# Edits to a nanobody directed at coenzyme PQQ synthesis protein D

Target, coenzyme PQQ synthesis protein D from Methylacidimicrobium: MDIAKRERLERAGEAVSTEIDGAIVILQTEDGIYYQLDGVGRRIWELLEEPASLEALVSALVAEFEVDKNRCLADTEALLGELLERRLVRRVGDFR

Starting nanobody: QVQLVESGGGLVQAEGSLRLSCLVSGDLSNALFIGWYRQAPGKQREFVARIDPLGVRVYADSVRGRFTISKDNSKKTLYLQMGSLQPEDTAVYYCRLRDSSSYWGQGTQVTVSS

Folding the sequences together gives this model.
């Protein structure tokens, strides 16, 4: 899934998440799976409480964690691509 | 190239626990995720759990609350802690690493007796 660096993404309105034992849990009922996010993955989900671009997310993560920028970009893009495919995240202005 | 070796399977009674290990060797610089799949006799291989470089864990709903995936980077080992095991968890469990292609281990048998 290709994501332009300045394209803004947001949590899908249907995404249901809750906190359990310091991790965020997201239920994807249609596919029968669930996500457990802590650390960097949790922070990405928190930052998406408001619309954000891939570029903005990576900039925030590099400022807060000891991570390589190029690796963080690749890993974050891969996660966002999966979340888009699973309809847990959507492009700003993309209505179902 | 990547090599995966599973271990830790065995025979266990229902409600018991096992911990599976997957020793990883080779070049992991492009890995997208590493995880566990299982195949029961006469059934298709199914997803169990995976973890990505950001530490995001994904589980099949069928193992929710019973299985925990983890990794130890210093030992290059992926773990699956399986609790509250039931006879329907009986399967060959496979470690999988995904990059541009997929790498699979040989599998380890888990048998849960009632």
């Amino acid at each position: 899934m290709d994501i332009a660096k300045r394209e803004r993404l947001e949590r899908a309105g249907e995404a249901v998440s809750t906190e359990i034992d310091g991790a965020i849990v997201i239920l994807q009922t249609e596919d029968g799976i669930y996500y457990q996010l802590d650390g960097v993955g949790r922070r990405i989900w928190e930052l998406l409480e408001e619309p954000a671009s891939l570029e903005a997310l990576v900039s925030a993560l590099v400022a807060e964690f000891e991570v390589d920028k190029n690796r963080c970009l690749a890993d974050t893009e891969a996660l966002l691509g999966e979340l888009l495919e699973r309809r847990l995240v959507r492009r700003v202005g993309d209505f179902r | 190239q990547v090599q995966l070796v599973e271990s830790g399977g065995g025979l266990v009674q229902a409600e018991g626990s096992l911990r599976l290990s997957c020793l990883v060797s080779g070049d992991l610089s492009n890995a997208l995720f590493i995880g566990w799949y299982r195949q029961a006799p006469g059934k298709q291989r199914e997803f169990v759990a995976r973890i990505d470089p950001l530490g995001v864990r994904v589980y099949a709903d069928s193992v929710r609350g019973r299985f925990t995936i983890s990794k130890d980077n210093s030992k290059k080992t992926l773990y699956l802690q399986m609790g509250s095991l039931q006879p329907e968890d009986t399967a060959v469990y496979y470690c999988r690493l995904r990059d541009s292609s997929s790498y699979w281990g040989q599998g380890t048998q888990v048998t849960v007796s009632s």

The site combines a target strand, around Gly32 to Leu37, with a helical surface bearing target Val40, Asp75, Leu79 and Glu82. The binder's CDR2 pairs with the strand and reaches onto the helices. Numbering is sequential along each chain, and residues belong to the binder unless assigned to the target. All structures and effects are computed, and none has experimental confirmation.

(1) This mutant has glutamine in place of Ser29, which grazes target Arg71, and tryptophan in place of Tyr59, which rests on target Tyr34 and hydrogen-bonds to it backbone to backbone. After these edits, predicted affinity is far lower than for the starting design, which remains the current lead. Trp59 keeps both interactions and also reaches target Gln36, while Gln29 stays peripheral, so the contacts do not explain the loss.

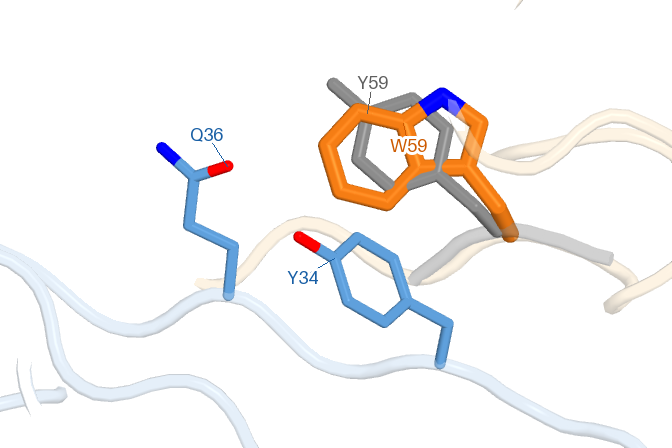
Tryptophan (orange) in place of Tyr59 (gray), with target Tyr34 and Gln36 (blue). Dashes in these pictures mark polar contacts in a single prediction; the text counts only contacts that most of the models share.

(2) The edit is leucine in place of Arg98, a CDR3 residue with no persistent target contact. The mutant is predicted to bind far less avidly than the current lead. It has no reliable placement on the target; any role for Arg98 is presumably indirect, perhaps in maintaining the binder's conformation.

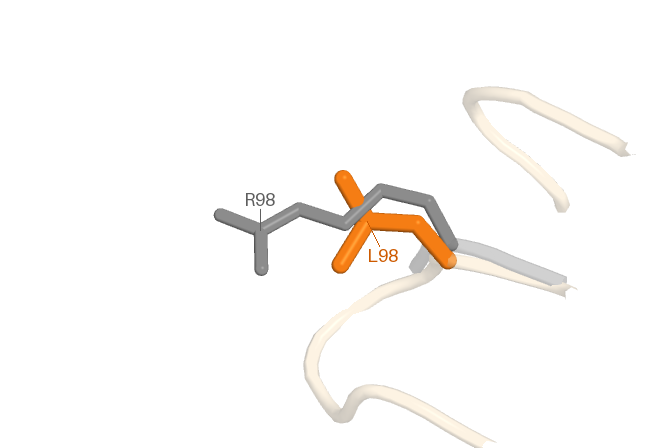
Leucine in place of Arg98, overlaid on the earlier pose, with no target residue near enough to draw.

(3) The edits are leucine in place of Arg50, tryptophan in place of Asp52 and isoleucine in place of Val58. Arg50 forms a salt bridge with target Glu82, Asp52 brushes target Leu79, and Val58 lies against target Ile33 and Tyr35. Applied to the current lead, the set strongly disfavors predicted binding. Trp52 covers target Ala78, Leu79 and Glu82, and Gly55 gains a backbone hydrogen bond with target Asp38. Losing the salt bridge and the contact of position 58 with target Ile33 may outweigh these gains.

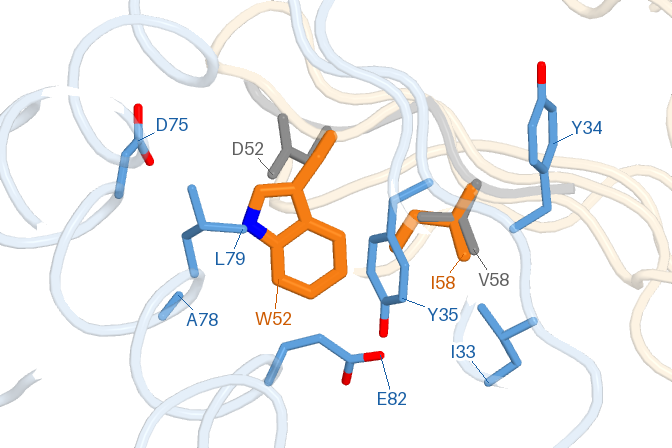
Isoleucine in place of Val58 and tryptophan in place of Asp52, with target Ile33, Tyr35, Ala78, Leu79 and Glu82.

(4) Tyrosine stands in place of both Arg50, the partner of target Glu82, and Leu54, which nestles among target Val40, Asp75 and Leu79. Should the binder carry both edits, its affinity is expected to fall sharply. The modelled complex is uncertain, and either the missing charge or the added bulk could be responsible.

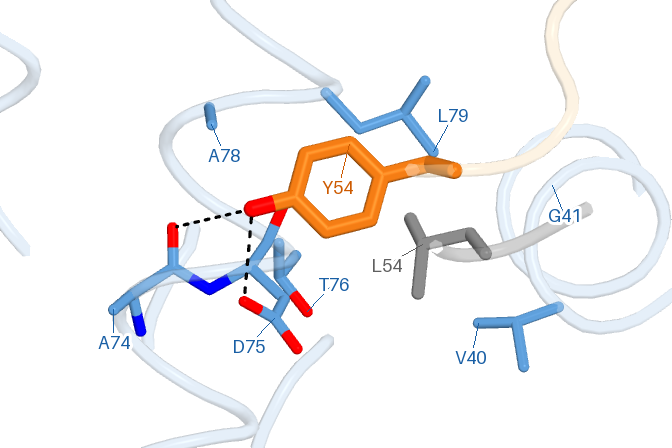
Tyrosine in place of Leu54, with target Val40, Asp75 and Leu79.

(5) Serine in place of Leu54 alters only the residue facing target Val40, Asp75 and Leu79. Set against the current lead, the mutant is predicted to underperform by a wide margin. No clear binding mode emerges. Serine is probably too small and polar to cover this largely hydrophobic patch.

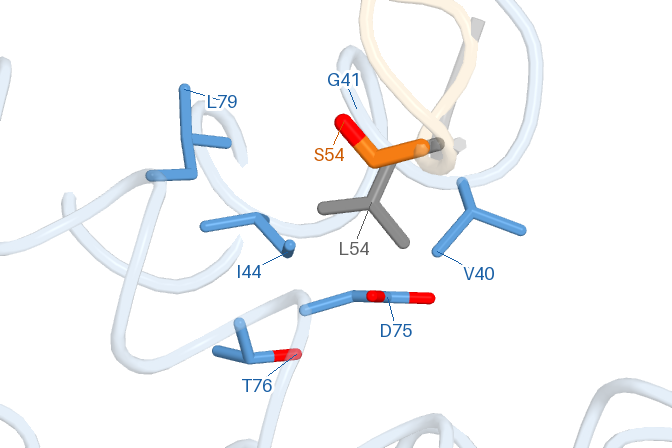
Serine in place of Leu54, overlaid on the earlier pose, with target Val40, Ile44, Asp75 and Leu79.

(6) This mutant carries lysine in place of Arg50, methionine in place of Arg57 and tryptophan in place of Val58. The original residues respectively pair with target Glu82, bond to the backbone of target Gln36, and touch target Ile33 and Tyr35. After the edits, computed affinity is far lower. The new contacts cannot be assigned, although tryptophan may crowd the strand and lysine may reproduce the salt bridge poorly.

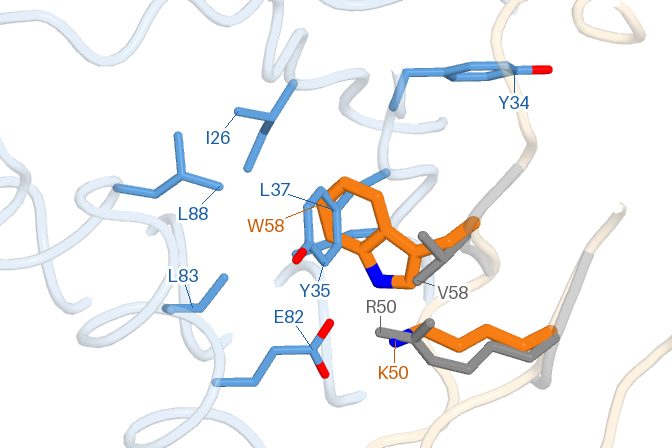
Tryptophan in place of Val58 and lysine in place of Arg50, overlaid on the earlier pose, with target Tyr35, Leu37 and Glu82.

(7) The edits are asparagine in place of Ser29, near target Arg71; tyrosine in place of Leu54, on the helical patch; and alanine in place of Val56, against target Leu37 and Leu79. The mutant is expected to bind much less avidly than the current lead. Its orientation is unresolved. Enlarging one hydrophobic side chain while trimming another plausibly spoils the fit around target Leu79.

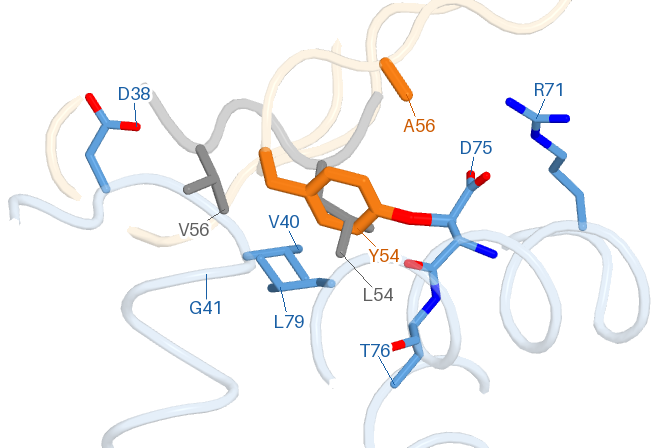
Tyrosine in place of Leu54 and alanine in place of Val56, with target Val40, Asp75 and Leu79.

(8) Histidine in place of Tyr59 changes the ring lying on target Tyr34. Applied to the current lead, the edit is predicted to disfavor binding heavily. The binder finds no dependable position, suggesting that a smaller, more polar ring is a poor partner for the target tyrosine.

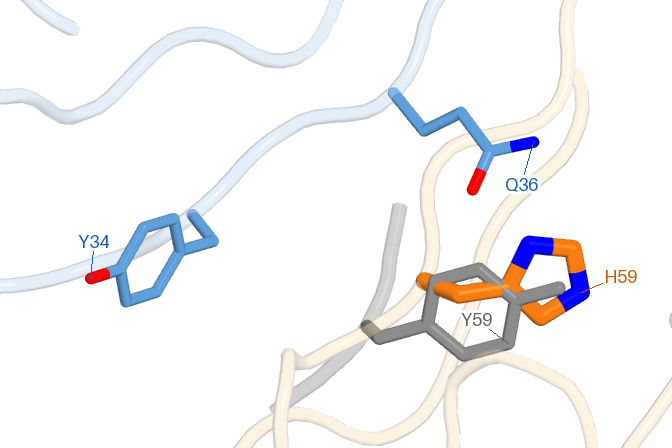
Histidine in place of Tyr59, with target Tyr34 and Gln36.

(9) This mutant has tryptophan in place of Phe33, which makes no lasting target contact, and tyrosine in place of Arg57, which touches target Gln36 and bonds to its backbone. With both edits, affinity is expected to rise, and the mutant becomes the current lead. Tyr57 retains those interactions, and Trp33 stays off the target. New backbone hydrogen bonds link Ala31, Leu54 and Gly55 to target Arg71, Val40 and Asp38, respectively, while Val56 leaves target Leu37. The loops may seat better, but neither edit can be credited alone.

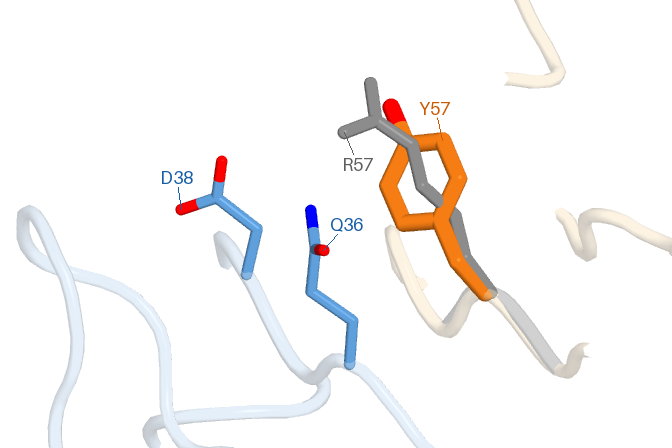
Tyrosine in place of Arg57, with target Gln36 and Asp38.

(10) The edits are arginine in place of Leu54, which sits on the helical patch with backbone bonds to target Val40 and Gly41, and serine in place of Tyr59, the partner of target Tyr34. The pair is predicted to underperform the current lead greatly. The complex is poorly defined, perhaps because a charge enters a hydrophobic site just as aromatic packing is removed.

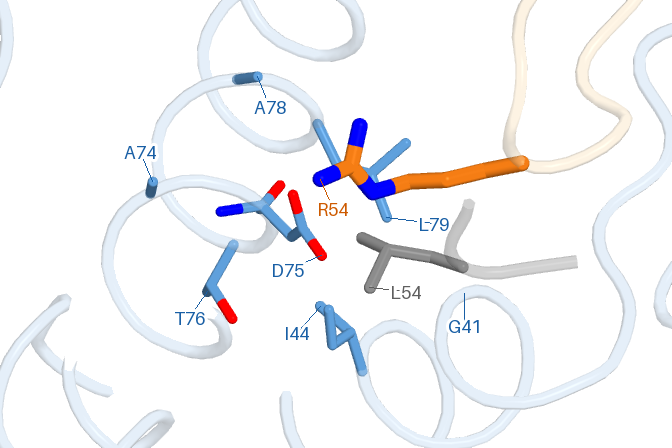
Arginine in place of Leu54, with target Gly41, Ile44, Asp75 and Leu79.

(11) This mutant carries leucine in place of Asp52, aspartate in place of Gly55 and lysine in place of Arg98. Asp52 skims target Leu79, Gly55 bonds to the backbone of target Asp38, and Arg98 has no regular target partner. After the edits, predicted affinity is higher, and all three pass into the current lead. Leu52 meets target Glu82, Asp55 adds packing against target Asp38 and Gly39, and Val56 regains target Leu37. Ala31 loses its bond to target Arg71, and Leu54 loses its bond to target Val40 and its contact with target Leu79. Removing a negative charge near target Glu82 may help, though that edit is not isolated.

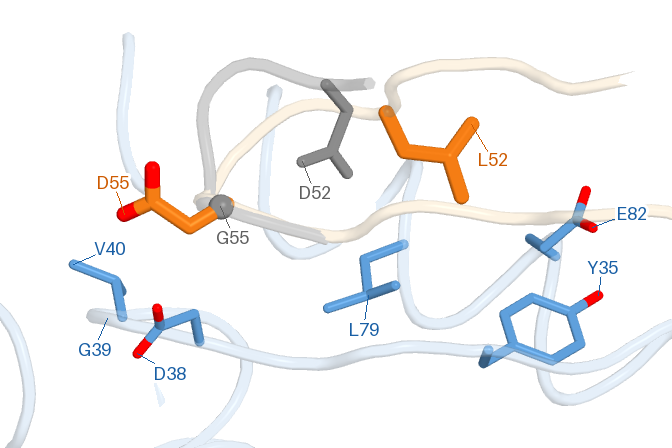
Aspartate in place of Gly55 and leucine in place of Asp52, with target Asp38, Gly39, Leu79 and Glu82.

(12) Arginine in place of Asp55 reverses the charge lying against target Asp38 and Gly39. The mutant is predicted to bind about as the current lead does and is not retained. Arg55 keeps the backbone bond and forms a salt bridge with target Asp38 but no longer rests on target Gly39. Charge here seems to matter little.

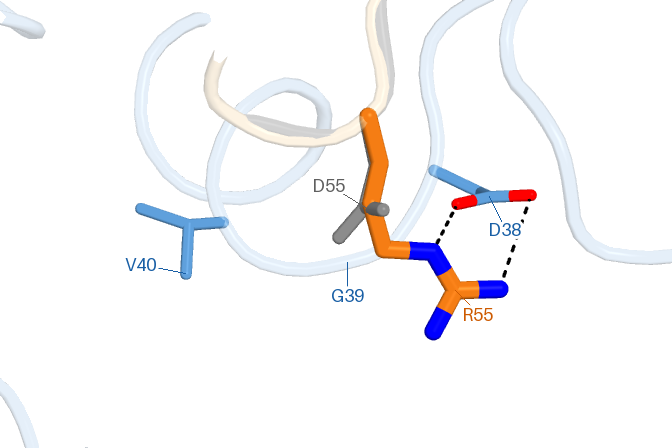
Arginine in place of Asp55, with target Asp38, Gly39 and Val40.

(13) Methionine in place of Ala31 and aspartate in place of Ser102 alter residues without consistent target contacts. Applied to the current lead, the pair is roughly neutral for computed binding and is not kept. Met31 only grazes target Arg71 and Asp102 stays clear of the target, which probably explains the indifference.

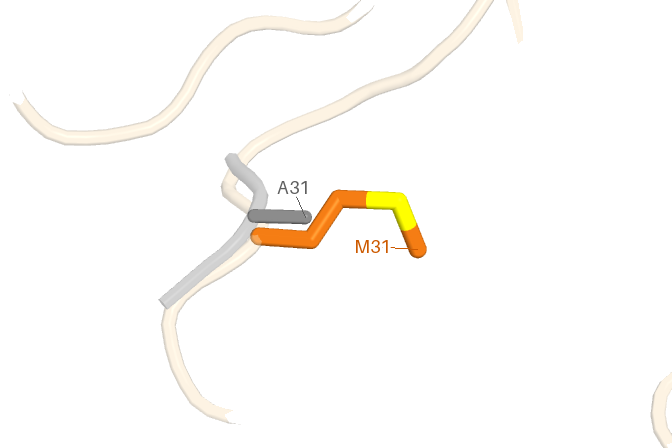
Methionine in place of Ala31, with no target residue near enough to draw.

(14) The edits are valine in place of Leu52, which touches target Glu82, and phenylalanine in place of Leu54, which touches target Val40 and Asp75 and bonds to target Gly41. Should the binder carry both, its affinity is predicted to fall. Val52 keeps its contact, Phe54 additionally reaches target Ile44, Thr76 and Leu79, and Pro53 meets target Ala78. However, Asp55 loses its backbone bond and packing, suggesting that the larger ring displaces the loop.

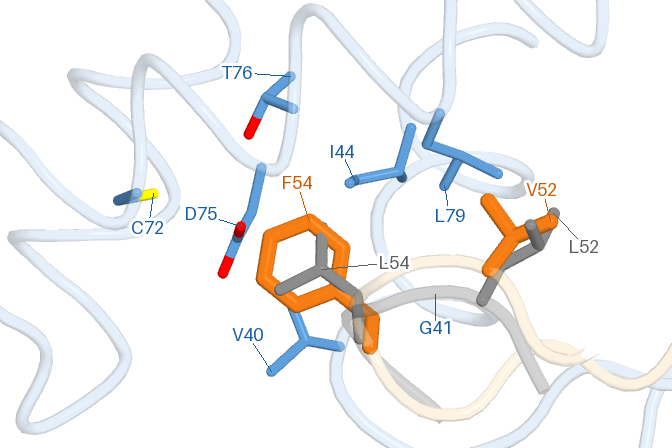
Phenylalanine in place of Leu54 and valine in place of Leu52, with target Val40, Ile44, Asp75, Thr76 and Leu79.

(15) This mutant has isoleucine in place of Val58 and phenylalanine in place of Tyr59, residues that together cover target Ile33 to Tyr35. In predicted binding, it underperforms the current lead. Ile58 trades target Ile33 for target Glu82, Phe59 preserves the tyrosine's contacts, and Leu52 gains target Leu79. Either the shifted packing or the missing hydroxyl could account for the decline.

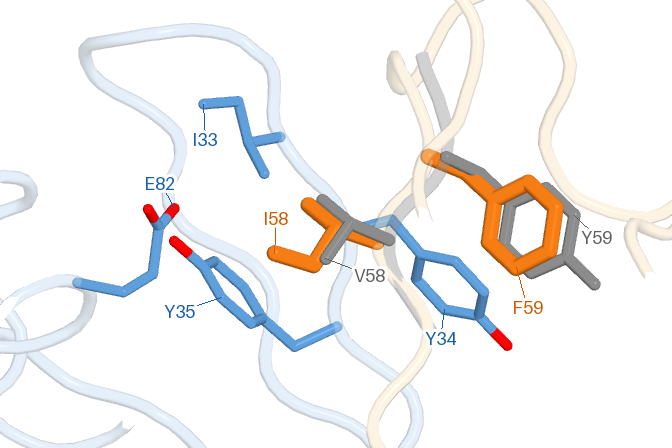
Isoleucine in place of Val58 and phenylalanine in place of Tyr59, with target Ile33, Tyr34, Tyr35 and Glu82.

(16) The edits are glutamate in place of Leu54, beside target Val40 and Asp75, and leucine in place of Tyr59, on target Tyr34. After them, modelled affinity is far lower. No trustworthy arrangement results; glutamate may be repelled by target Asp75, and leucine offers no aromatic face.

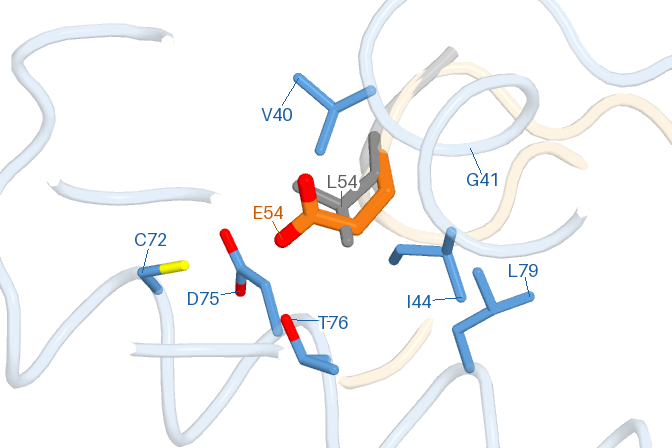
Glutamate in place of Leu54, with target Val40, Ile44, Asp75 and Leu79.

(17) Glutamine in place of Pro53 changes a residue resting on target Asp75. The mutant is predicted to bind more avidly than the current lead and replaces it. Gln53 keeps that contact, and Leu54 recovers target Leu79. Releasing proline's backbone constraint may let the neighboring leucine settle more fully.

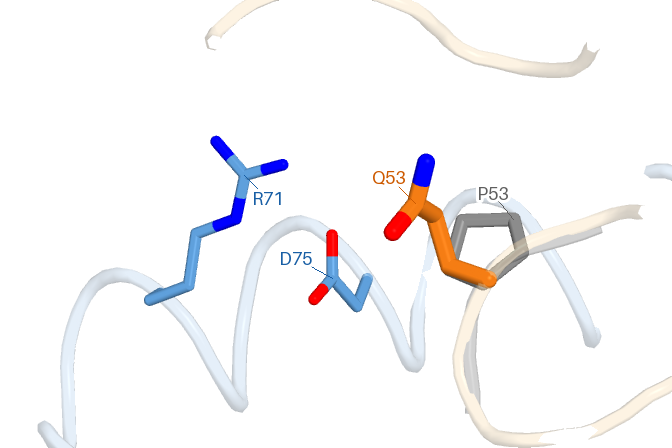
Glutamine in place of Pro53, with target Arg71 and Asp75.

(18) This mutant carries threonine in place of Leu28 and glycine in place of both Asp55 and Asn30. Of these, only Asp55 steadily engages the target, at its Asp38 and Gly39. Applied to the current lead, the set disfavors predicted binding. Gly55 retains the backbone bond but not the packing, and the CDR1 edits add no contacts. Lost packing or looser loops may be the cause.

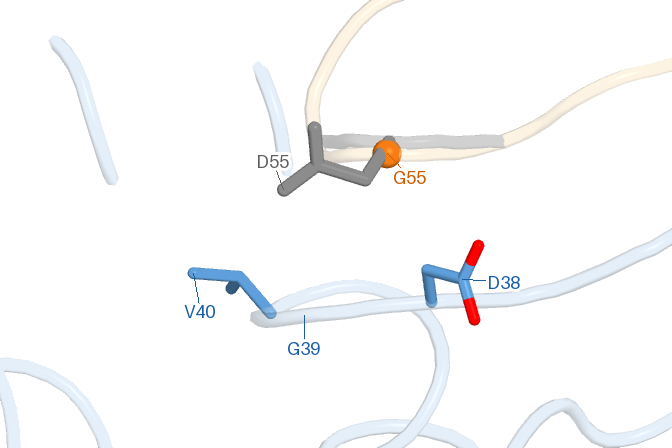
Glycine in place of Asp55, with target Asp38, Gly39 and Val40.

(19) The edits are aspartate in place of Ser29, whose backbone now bonds to target Arg71; aspartate in place of Gln53, on target Asp75; and methionine in place of Val58, on target Ile33 and Tyr35. With all three, affinity is expected to fall steeply. Asp29 keeps its bond, and Asp53 forms a salt bridge with target Arg71 but lies close to target Asp75. Met58 extends to target Glu82, while Phe47 loses target Ile33. Charge repulsion and disturbed strand packing are both plausible causes.

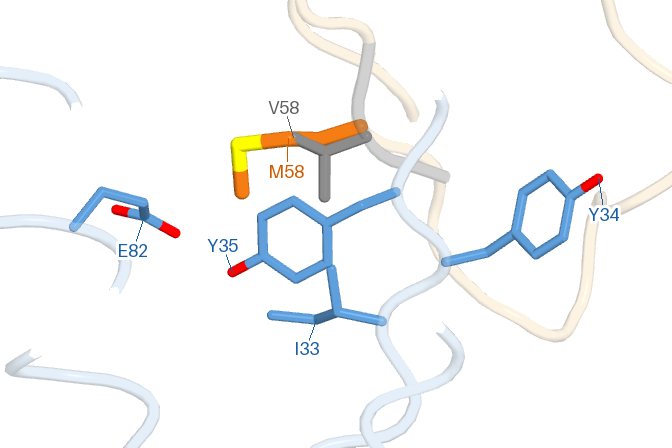
Methionine in place of Val58, with target Ile33, Tyr34, Tyr35 and Glu82.

The best design is mutant 17, which is predicted to bind far better than the starting nanobody and differs from it by Trp33, Leu52, Gln53, Asp55, Tyr57 and Lys98.

Final sequence: QVQLVESGGGLVQAEGSLRLSCLVSGDLSNALWIGWYRQAPGKQREFVARILQLDVYVYADSVRGRFTISKDNSKKTLYLQMGSLQPEDTAVYYCRLKDSSSYWGQGTQVTVSS

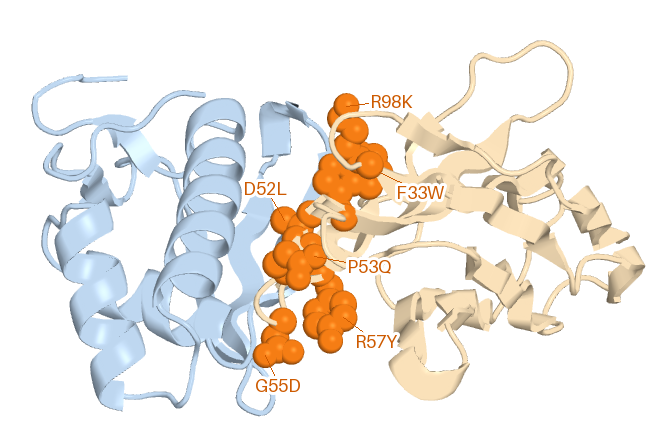
The final complex, with the target pale blue, the binder pale orange and side chains that differ from the start as orange spheres.

The predictions favor a binder whose backbone pairs with the target through positions 54, 55, 57, 59 and 61, with closely fitted side chains alongside. They favor a medium-sized hydrophobic residue, leucine, at 54 against target Val40 and Leu79, and tyrosine at 59 against target Tyr34. Every mutant altering either has weaker predicted binding. The same holds for the compact Val58 and for Arg50, the partner of target Glu82, although these change only in combination with other edits.

Glutamine is preferred to proline at 53. Tyrosine at 57 with tryptophan at 33, and leucine at 52 with aspartate at 55 and lysine at 98, are favored as sets. Position 55 accepts either charge, whereas 98 appears to need a basic residue despite lying off the interface. The predictions argue against small polar, charged or aromatic residues at 54, larger residues at 58 and, more tentatively, acidic residues beside target Asp75.